# A minibinder for holo-[acyl-carrier-protein] synthase

The target is holo-[acyl-carrier-protein] synthase from Acidobacteriota: MIIGIGVDLEEVDRVREAIERHGRRFLERVFTEREIAFVEERANKFERYAVRFAAKEAAMKALGTGWSCGVSWLDCEIVNDADGRPHLELHGRADTIARQRGCTSRWVSLSHTHRGVVAQVVLEGDGRAGEGLA

The starting binder has 81 residues: SKMRIIVFVRVLGKDFKVTMEVDEDDDPKKVEMKIRRLLEELRRQLREKGIPEDFVEWAVSVVRAIVIRVVRRWKRRQRGH

This is the structural model for those sequences.
Amino acid sequence: MIIGIGVDLEEVDRVREAIERHGRRFLERVFTEREIAFVEERANKFERYAVRFAAKEAAMKALGTGWSCGVSWLDCEIVNDADGRPHLELHGRADTIARQRGCTSRWVSLSHTHRGVVAQVVLEGDGRAGEGLA
Amino acid sequence: SKMRIIVFVRVLGKDFKVTMEVDEDDDPKKVEMKIRRLLEELRRQLREKGIPEDFVEWAVSVVRAIVIRVVRRWKRRQRGH
């Protein structure tokens, strides 16, 4: 059962401009320390921040809540495994909402091209849990 | 059994939503038609809000791919229950 699908397409320059305008304050509001450390160790940092920003937006869309239900940017975290594959971790209020909606599986895809960055999030549950939205 | 698919799409800071419903018994041609209708609606919404054409087509291609994958995964699970 699909609980929700979120997709976010962003220009890297839009995210770069936000970072440049607001500096460290923006980074710490939006990204976890682990995400910042991961990105700062690698080339193309603005693309990497942009696609993680997009992933958080996509995750919130997939949850169907928006940012107004007490969910923080920091509740949605992109964590890379040893093979470099990204995984979506939900914490705090976002995790609570996902569990309440019957989420048993999360899937994230991150990519970038000359057009910009895209993030895709799918939240799945068993058929019974997703049904409970009524 | 049926599955309602809701896709929330954000493009260049603007929010969009498209939906479709897939029946377990829908054949591949019917599924393709439903996907095509969903994508046409997305294209219409994006253009109405002034999204640049290259981003319109990029968003459509991304949504098409993810919806196809989701439908295939769901149909396999229906057979395995």

Every structure and binding effect here is predicted by computation, not measured.

## The first strand and the loop beyond it

Would passing over F to W at binder position 8, with V to T at position 9, mean missing a better design? No, predicted binding is about the same, so the parent sequence stays. Like F8, W8 hydrogen-bonds through its backbone to target I5 and V7 and rests against target K61. T9, shaped much like valine, still meets target V7.

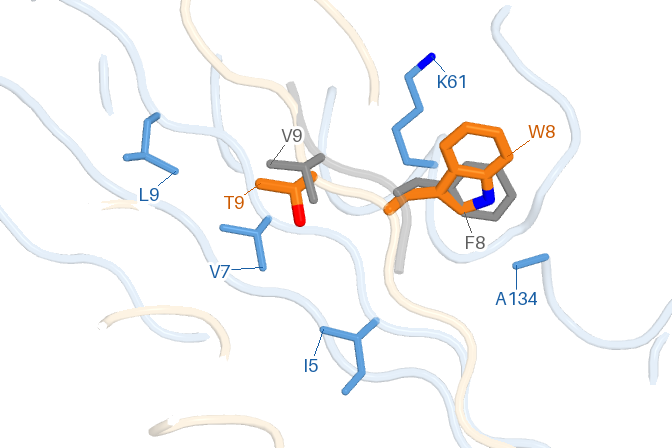
Positions 8 (F to W) and 9 (V to T) near target I5, V7 and K61, with old side chains gray, new ones orange and target residues blue. Here and below, any dashes link polar atoms that lie close in one sampled model; some don't hold up in repeat predictions, and the text doesn't count them.

Is G to Y at position 13, with W to M at position 58, worth having? Not for binding; no change is expected. In the binder's second helix, W58 covers target L9 and R115 through V118, whereas M58 reaches only T113 and R115. In the loop, Y13 gains packing against target E10 and R14, which may offset that loss.

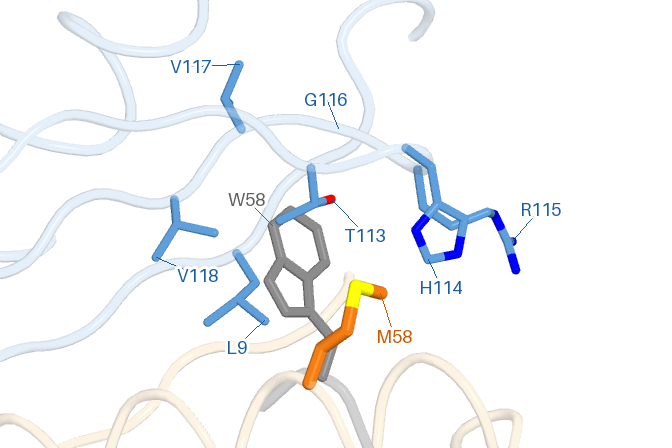
W to M at position 58, beside target L9 and T113 through V118.

Is V to L at position 9, with L to D at position 12, bad news? Yes, predicted binding falls. L9 keeps the contact with target V7, but D12 loses leucine's backbone bonds to target L9 and R14 and its packing on E11. A short, charged side chain may anchor this loop poorly, though either mutation could be responsible.

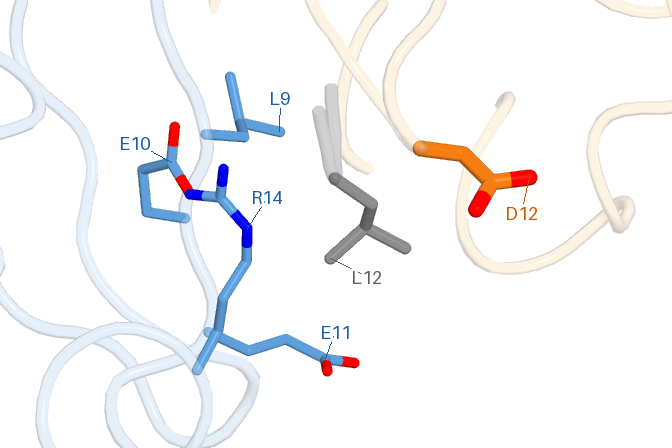
L to D at position 12, near target L9, E11 and R14.

Is R to M at position 10, with G to R at position 13, an improvement or a regression? Neither, by prediction. M10 gives up salt bridges to target D8, E10 and E57 but keeps the backbone bonds to target V7 and L9, and it no longer puts a positive charge near K61. R13 lies against target R14 despite their like charges. The salt bridges look dispensable in this pairing.

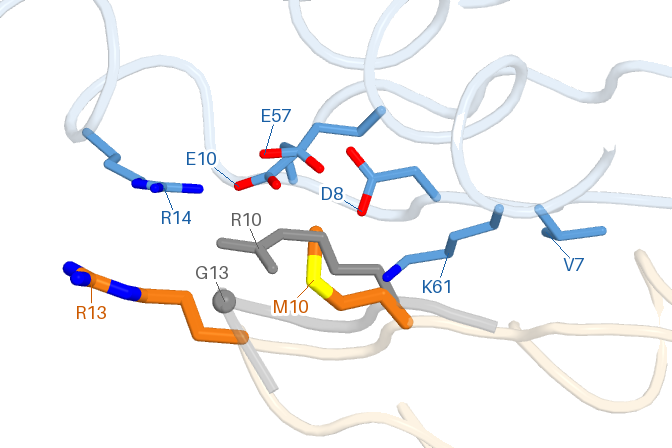
R to M at position 10 and G to R at position 13, among target D8, E10, R14, E57 and K61.

Would skipping D to L at position 15 cost us a better binder? No, it is predicted to bind about as well. On the binder's second strand, a salt bridge to target K61 becomes a packing contact. Lysine offers both a charged tip and a hydrocarbon stem, and either seems to serve.

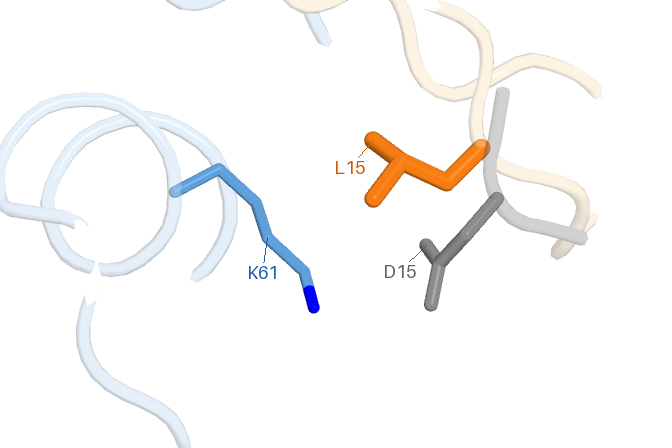
D to L at position 15, beside target K61.

## The helix against the target's sheet

How about V to L at position 9 with V to A at position 62: worth it? Probably not; binding is predicted to fall. Binder V62 sits against target V118 and Q120, which alanine hardly reaches, while the new leucine still touches target V7. Lost helix packing is plausible, but both steps with this leucine have now declined.

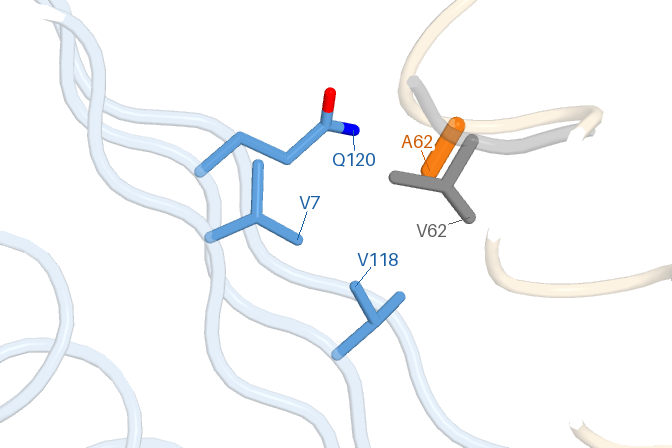
V to A at position 62, facing target V7, V118 and Q120.

May I ask whether V to K at position 9, with I to Y at position 66, is bad news? Yes, predicted binding is far worse, and no reliable bound arrangement emerges. In the parent sequence, V9 meets target V7, and I66 meets target I5, Q120 and V122. A charge or a bulky ring could disrupt this largely hydrophobic surface.

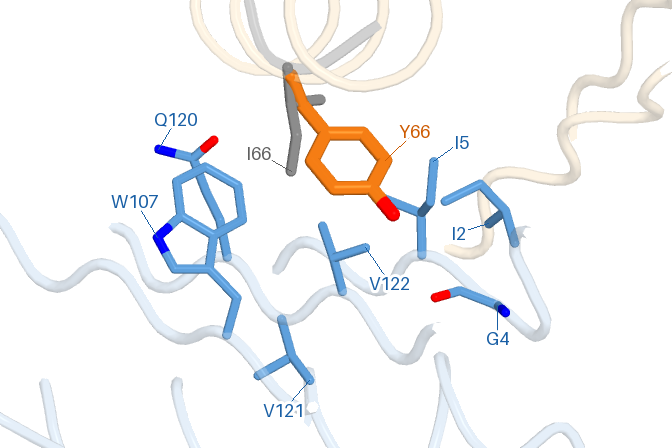
I to Y at position 66, overlaid on the parent's pose near target I5, Q120 and V122.

Does D to L at position 54, with V to D at position 62, improve on the parent sequence or fall behind? It falls far behind in predicted binding, with the binder's placement uncertain. D54 only grazes target R115, whereas V62 lies against V118 and Q120. Burying a carboxylate there is the likelier problem.

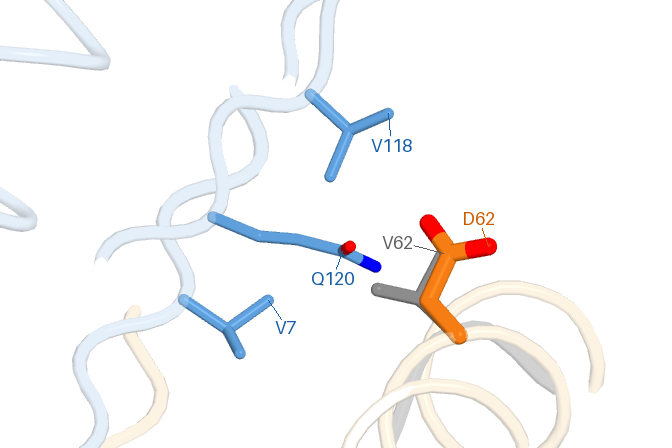
V to D at position 62, near target V7, V118 and Q120.

## The strand pairing and nearby charges

If we dropped I to V at position 6 and F to A at position 8, would we miss a better binder? Yes, predicted binding improves, and both mutations enter the parent sequence. Position 6 still just brushes target I5, and A8 keeps the backbone bonds to target I5 and V7 and the contact with K61. The ring is evidently unnecessary, but these contacts do not explain the gain.

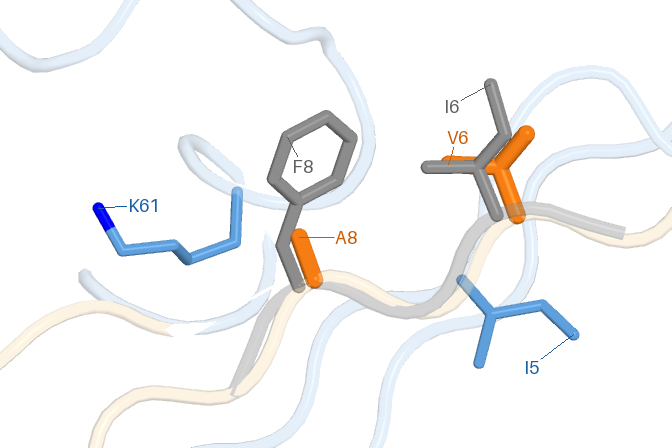
I to V at position 6 and F to A at position 8, near target I5 and K61.

Is R to Y at position 10, with D to I at position 54, a worthwhile step? No, a large loss is predicted. Y10 keeps its backbone bonds but loses target E57, while I54 settles against target R115. Since methionine was tolerated without salt bridges, tyrosine's rigid bulk or the mutation at 54 seems a better explanation than lost charge alone.

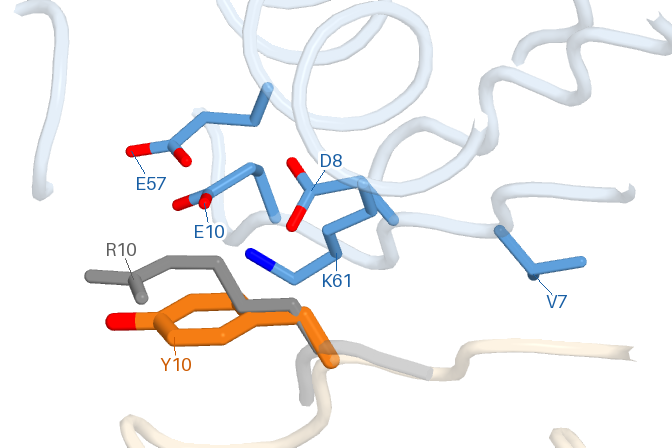
R to Y at position 10, among target D8, E10, E57 and K61.

Is R to S at position 73 bad news? It is neither good nor bad for predicted binding. The helix loses its salt bridge to target E124, and serine finds no lasting partner. This peripheral charge pair apparently contributes little.

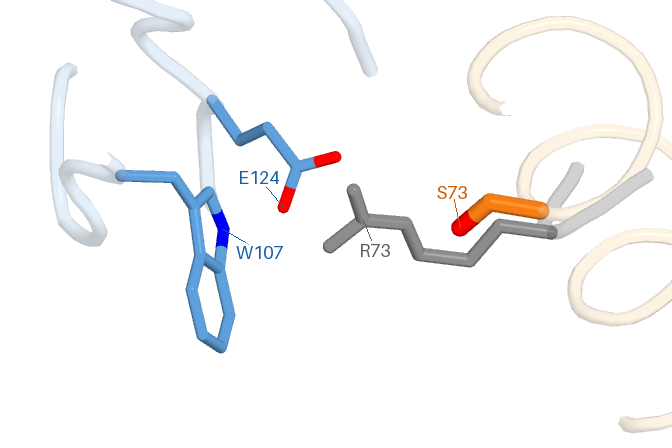
R to S at position 73, near target W107 and E124.

Is V to I at position 9, with G to D at position 13, an advance or a setback? A setback, by prediction. I9 touches target L9 as well as V7. D13 forms a salt bridge with target R14 but approaches the like-charged E10, and binder L12 loses its backbone bond to target L9. Crowding or repulsion may shift the end of the strand.

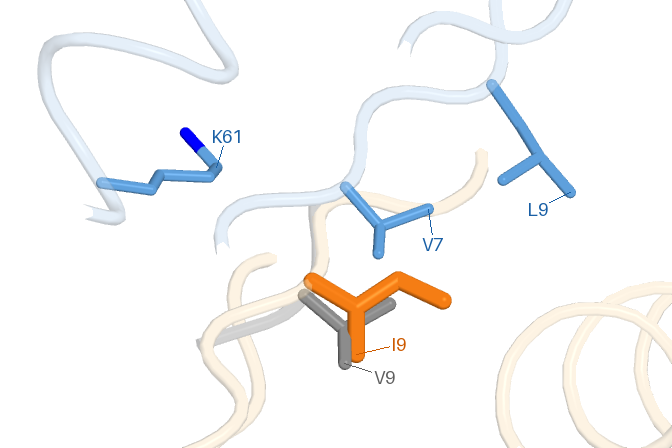
V to I at position 9, near target V7, L9 and K61.

Would leaving out V to W at position 7 and A to Q at position 8 forfeit a better design? No, predicted binding drops sharply. W7 still meets target I5, and Q8 keeps alanine's contacts, but binder I66 loses target V122. Position 8 has accepted large residues before, so I suspect tryptophan crowds the space at 7.

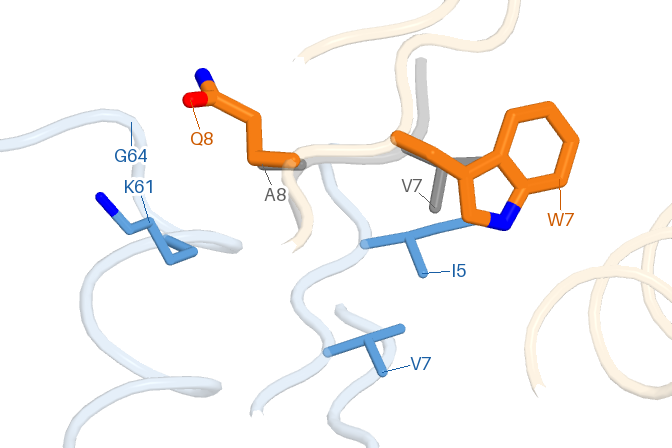
V to W at position 7 and A to Q at position 8, near target I5, V7 and K61.

## Strand and helix around the target's N-terminal segment

Is R to L at position 4, with F to Q at position 55, worth taking? No, binding is predicted to fall steeply. L4 gains a backbone bond to target I3, where arginine had no steady partner. But Q55 gives up the ring's packing on target L9, and binder L12 loses target L9 and E11. That end of the interface may need a large nonpolar cover.

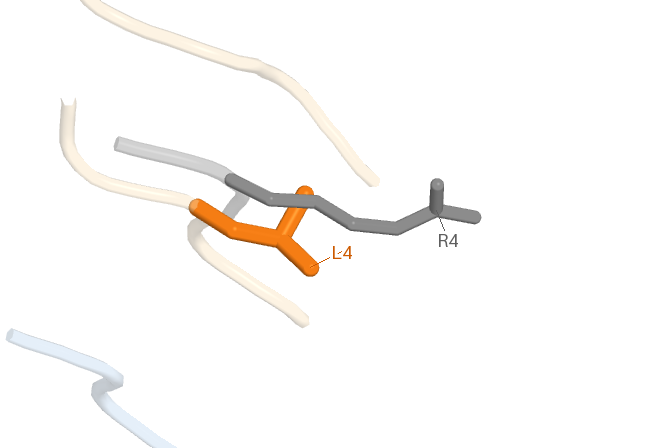
R to L at position 4, with no target residue close enough to draw.

Should A to V at position 59, with R to M at position 73, worry us? Yes, the predicted loss is large. M73 loses the bridge to target E124, but serine did so harmlessly. Suspicion falls on V59, which still touches target L9 while binder L12 loses that residue and W58 loses target V117. Valine may be too wide here.

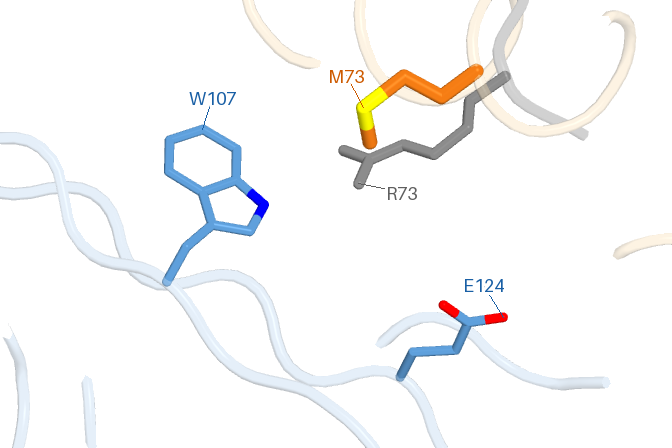
R to M at position 73, near target W107 and E124.

Is A to D at position 8, with D to N at position 54, an improvement or a regression? A predicted regression. D8 keeps the backbone bonds and the contact with target K61, without gaining a salt bridge, and N54 still only skims target R115. Aspartate favors strands poorly, but the contacts themselves offer no explanation.

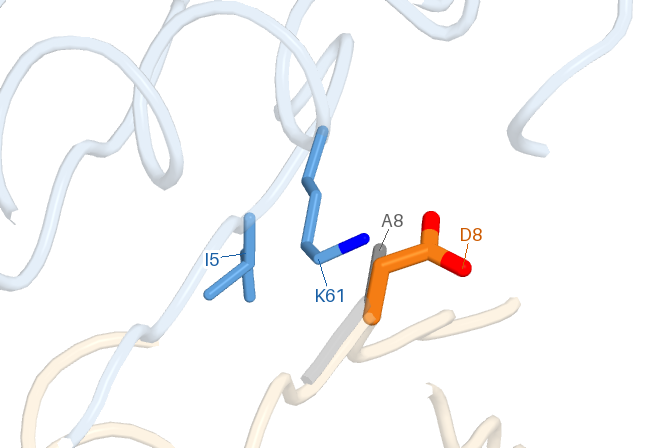
A to D at position 8, beside target I5 and K61.

Would discarding V to I at position 7 and L to S at position 12 lose us a better binder? No, predicted binding is much weaker. I7 meets target I5 as valine does. S12 bonds to target R14 but loses the backbone bond to target L9 and the packing on E11. This echoes aspartate at 12, although extra bulk at 7 may also matter.

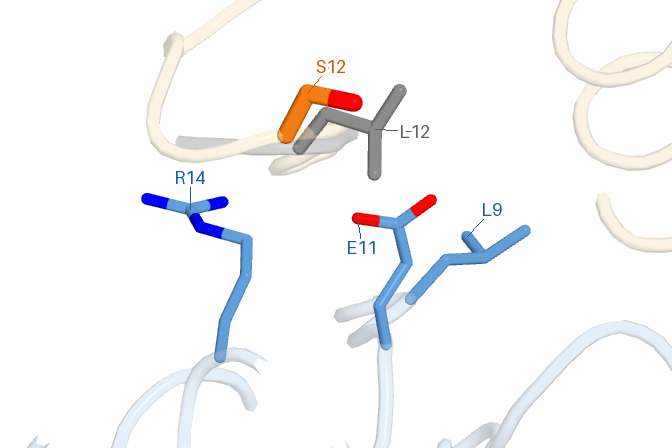
L to S at position 12, near target L9, E11 and R14.

What about I to F at position 5: worth it? Probably, yes. A gain in binding is predicted, and F5 joins the parent sequence. The binder's isoleucine hardly reaches target I5, whereas the ring packs against target I2. Binder M3 also gains target M1, and V70 gains target V122, suggesting that phenylalanine fills out this hydrophobic cluster.

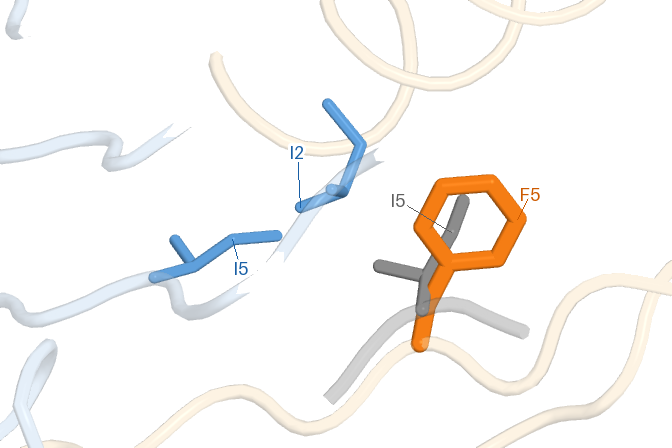
I to F at position 5, beside target I2 and I5.

Is F to W at position 55, with I to L at position 66, bad news? No, it is good news for predicted binding, and both mutations are kept. W55 retains target L9, E11 and R115 and adds E10. L66 holds target I5 and Q120 but releases V122. The broader ring is an appealing explanation, though neither mutation is tested alone.

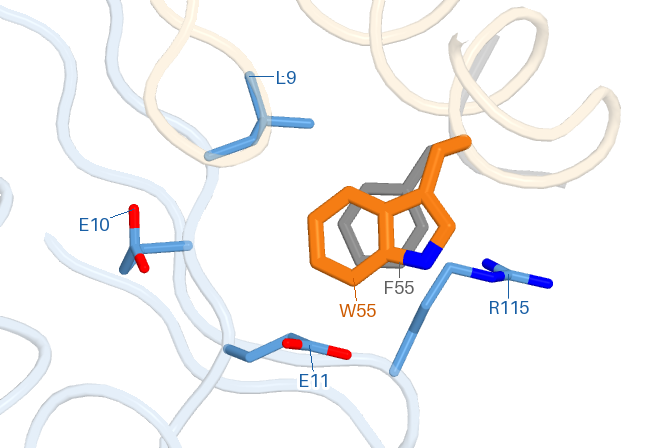
F to W at position 55, among target L9, E10, E11 and R115.

## What this target wants

The best design carries F5, V6, A8, W55 and L66. It is predicted to bind far better than the start, with a confidently modelled interface.

Its sequence is: SKMRFVVAVRVLGKDFKVTMEVDEDDDPKKVEMKIRRLLEELRRQLREKGIPEDWVEWAVSVVRALVIRVVRRWKRRQRGH

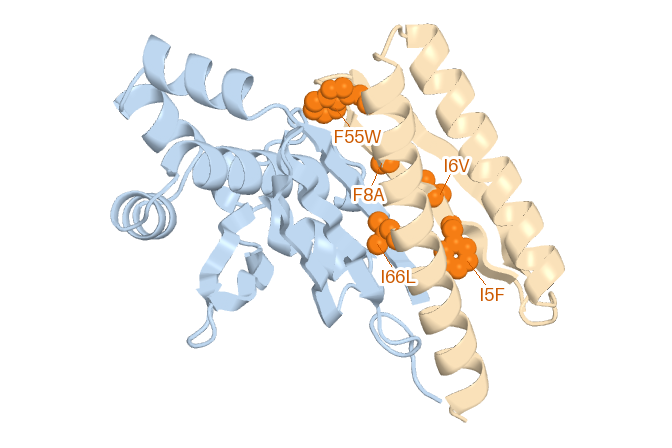
The final complex, with the target pale blue, the binder pale orange and side chains that differ from the start as orange spheres.

The predictions favor a binder strand whose backbone, at positions 8, 10 and 12, pairs with target I5, V7 and L9. They favor phenylalanine at 5 against target I2, compact residues such as valine at 7 and 9, alanine at 8 and leucine at 12.

Along the helix, they favor a large aromatic at 55 and alanine at 59 over target L9, with valine at 62 and an aliphatic residue at 66 against the target's sheet. W58 adds broad coverage, though methionine passes alongside Y13. The salt bridges from binder positions 10, 15 and 73 appear replaceable.

The predictions argue against extra bulk at 7, 9 or 59, tyrosine at 10 or 66, polar residues at 12 or 55, aspartate at 8, and charge at 9 or 62. These warnings come from paired mutations, so each remains an inference.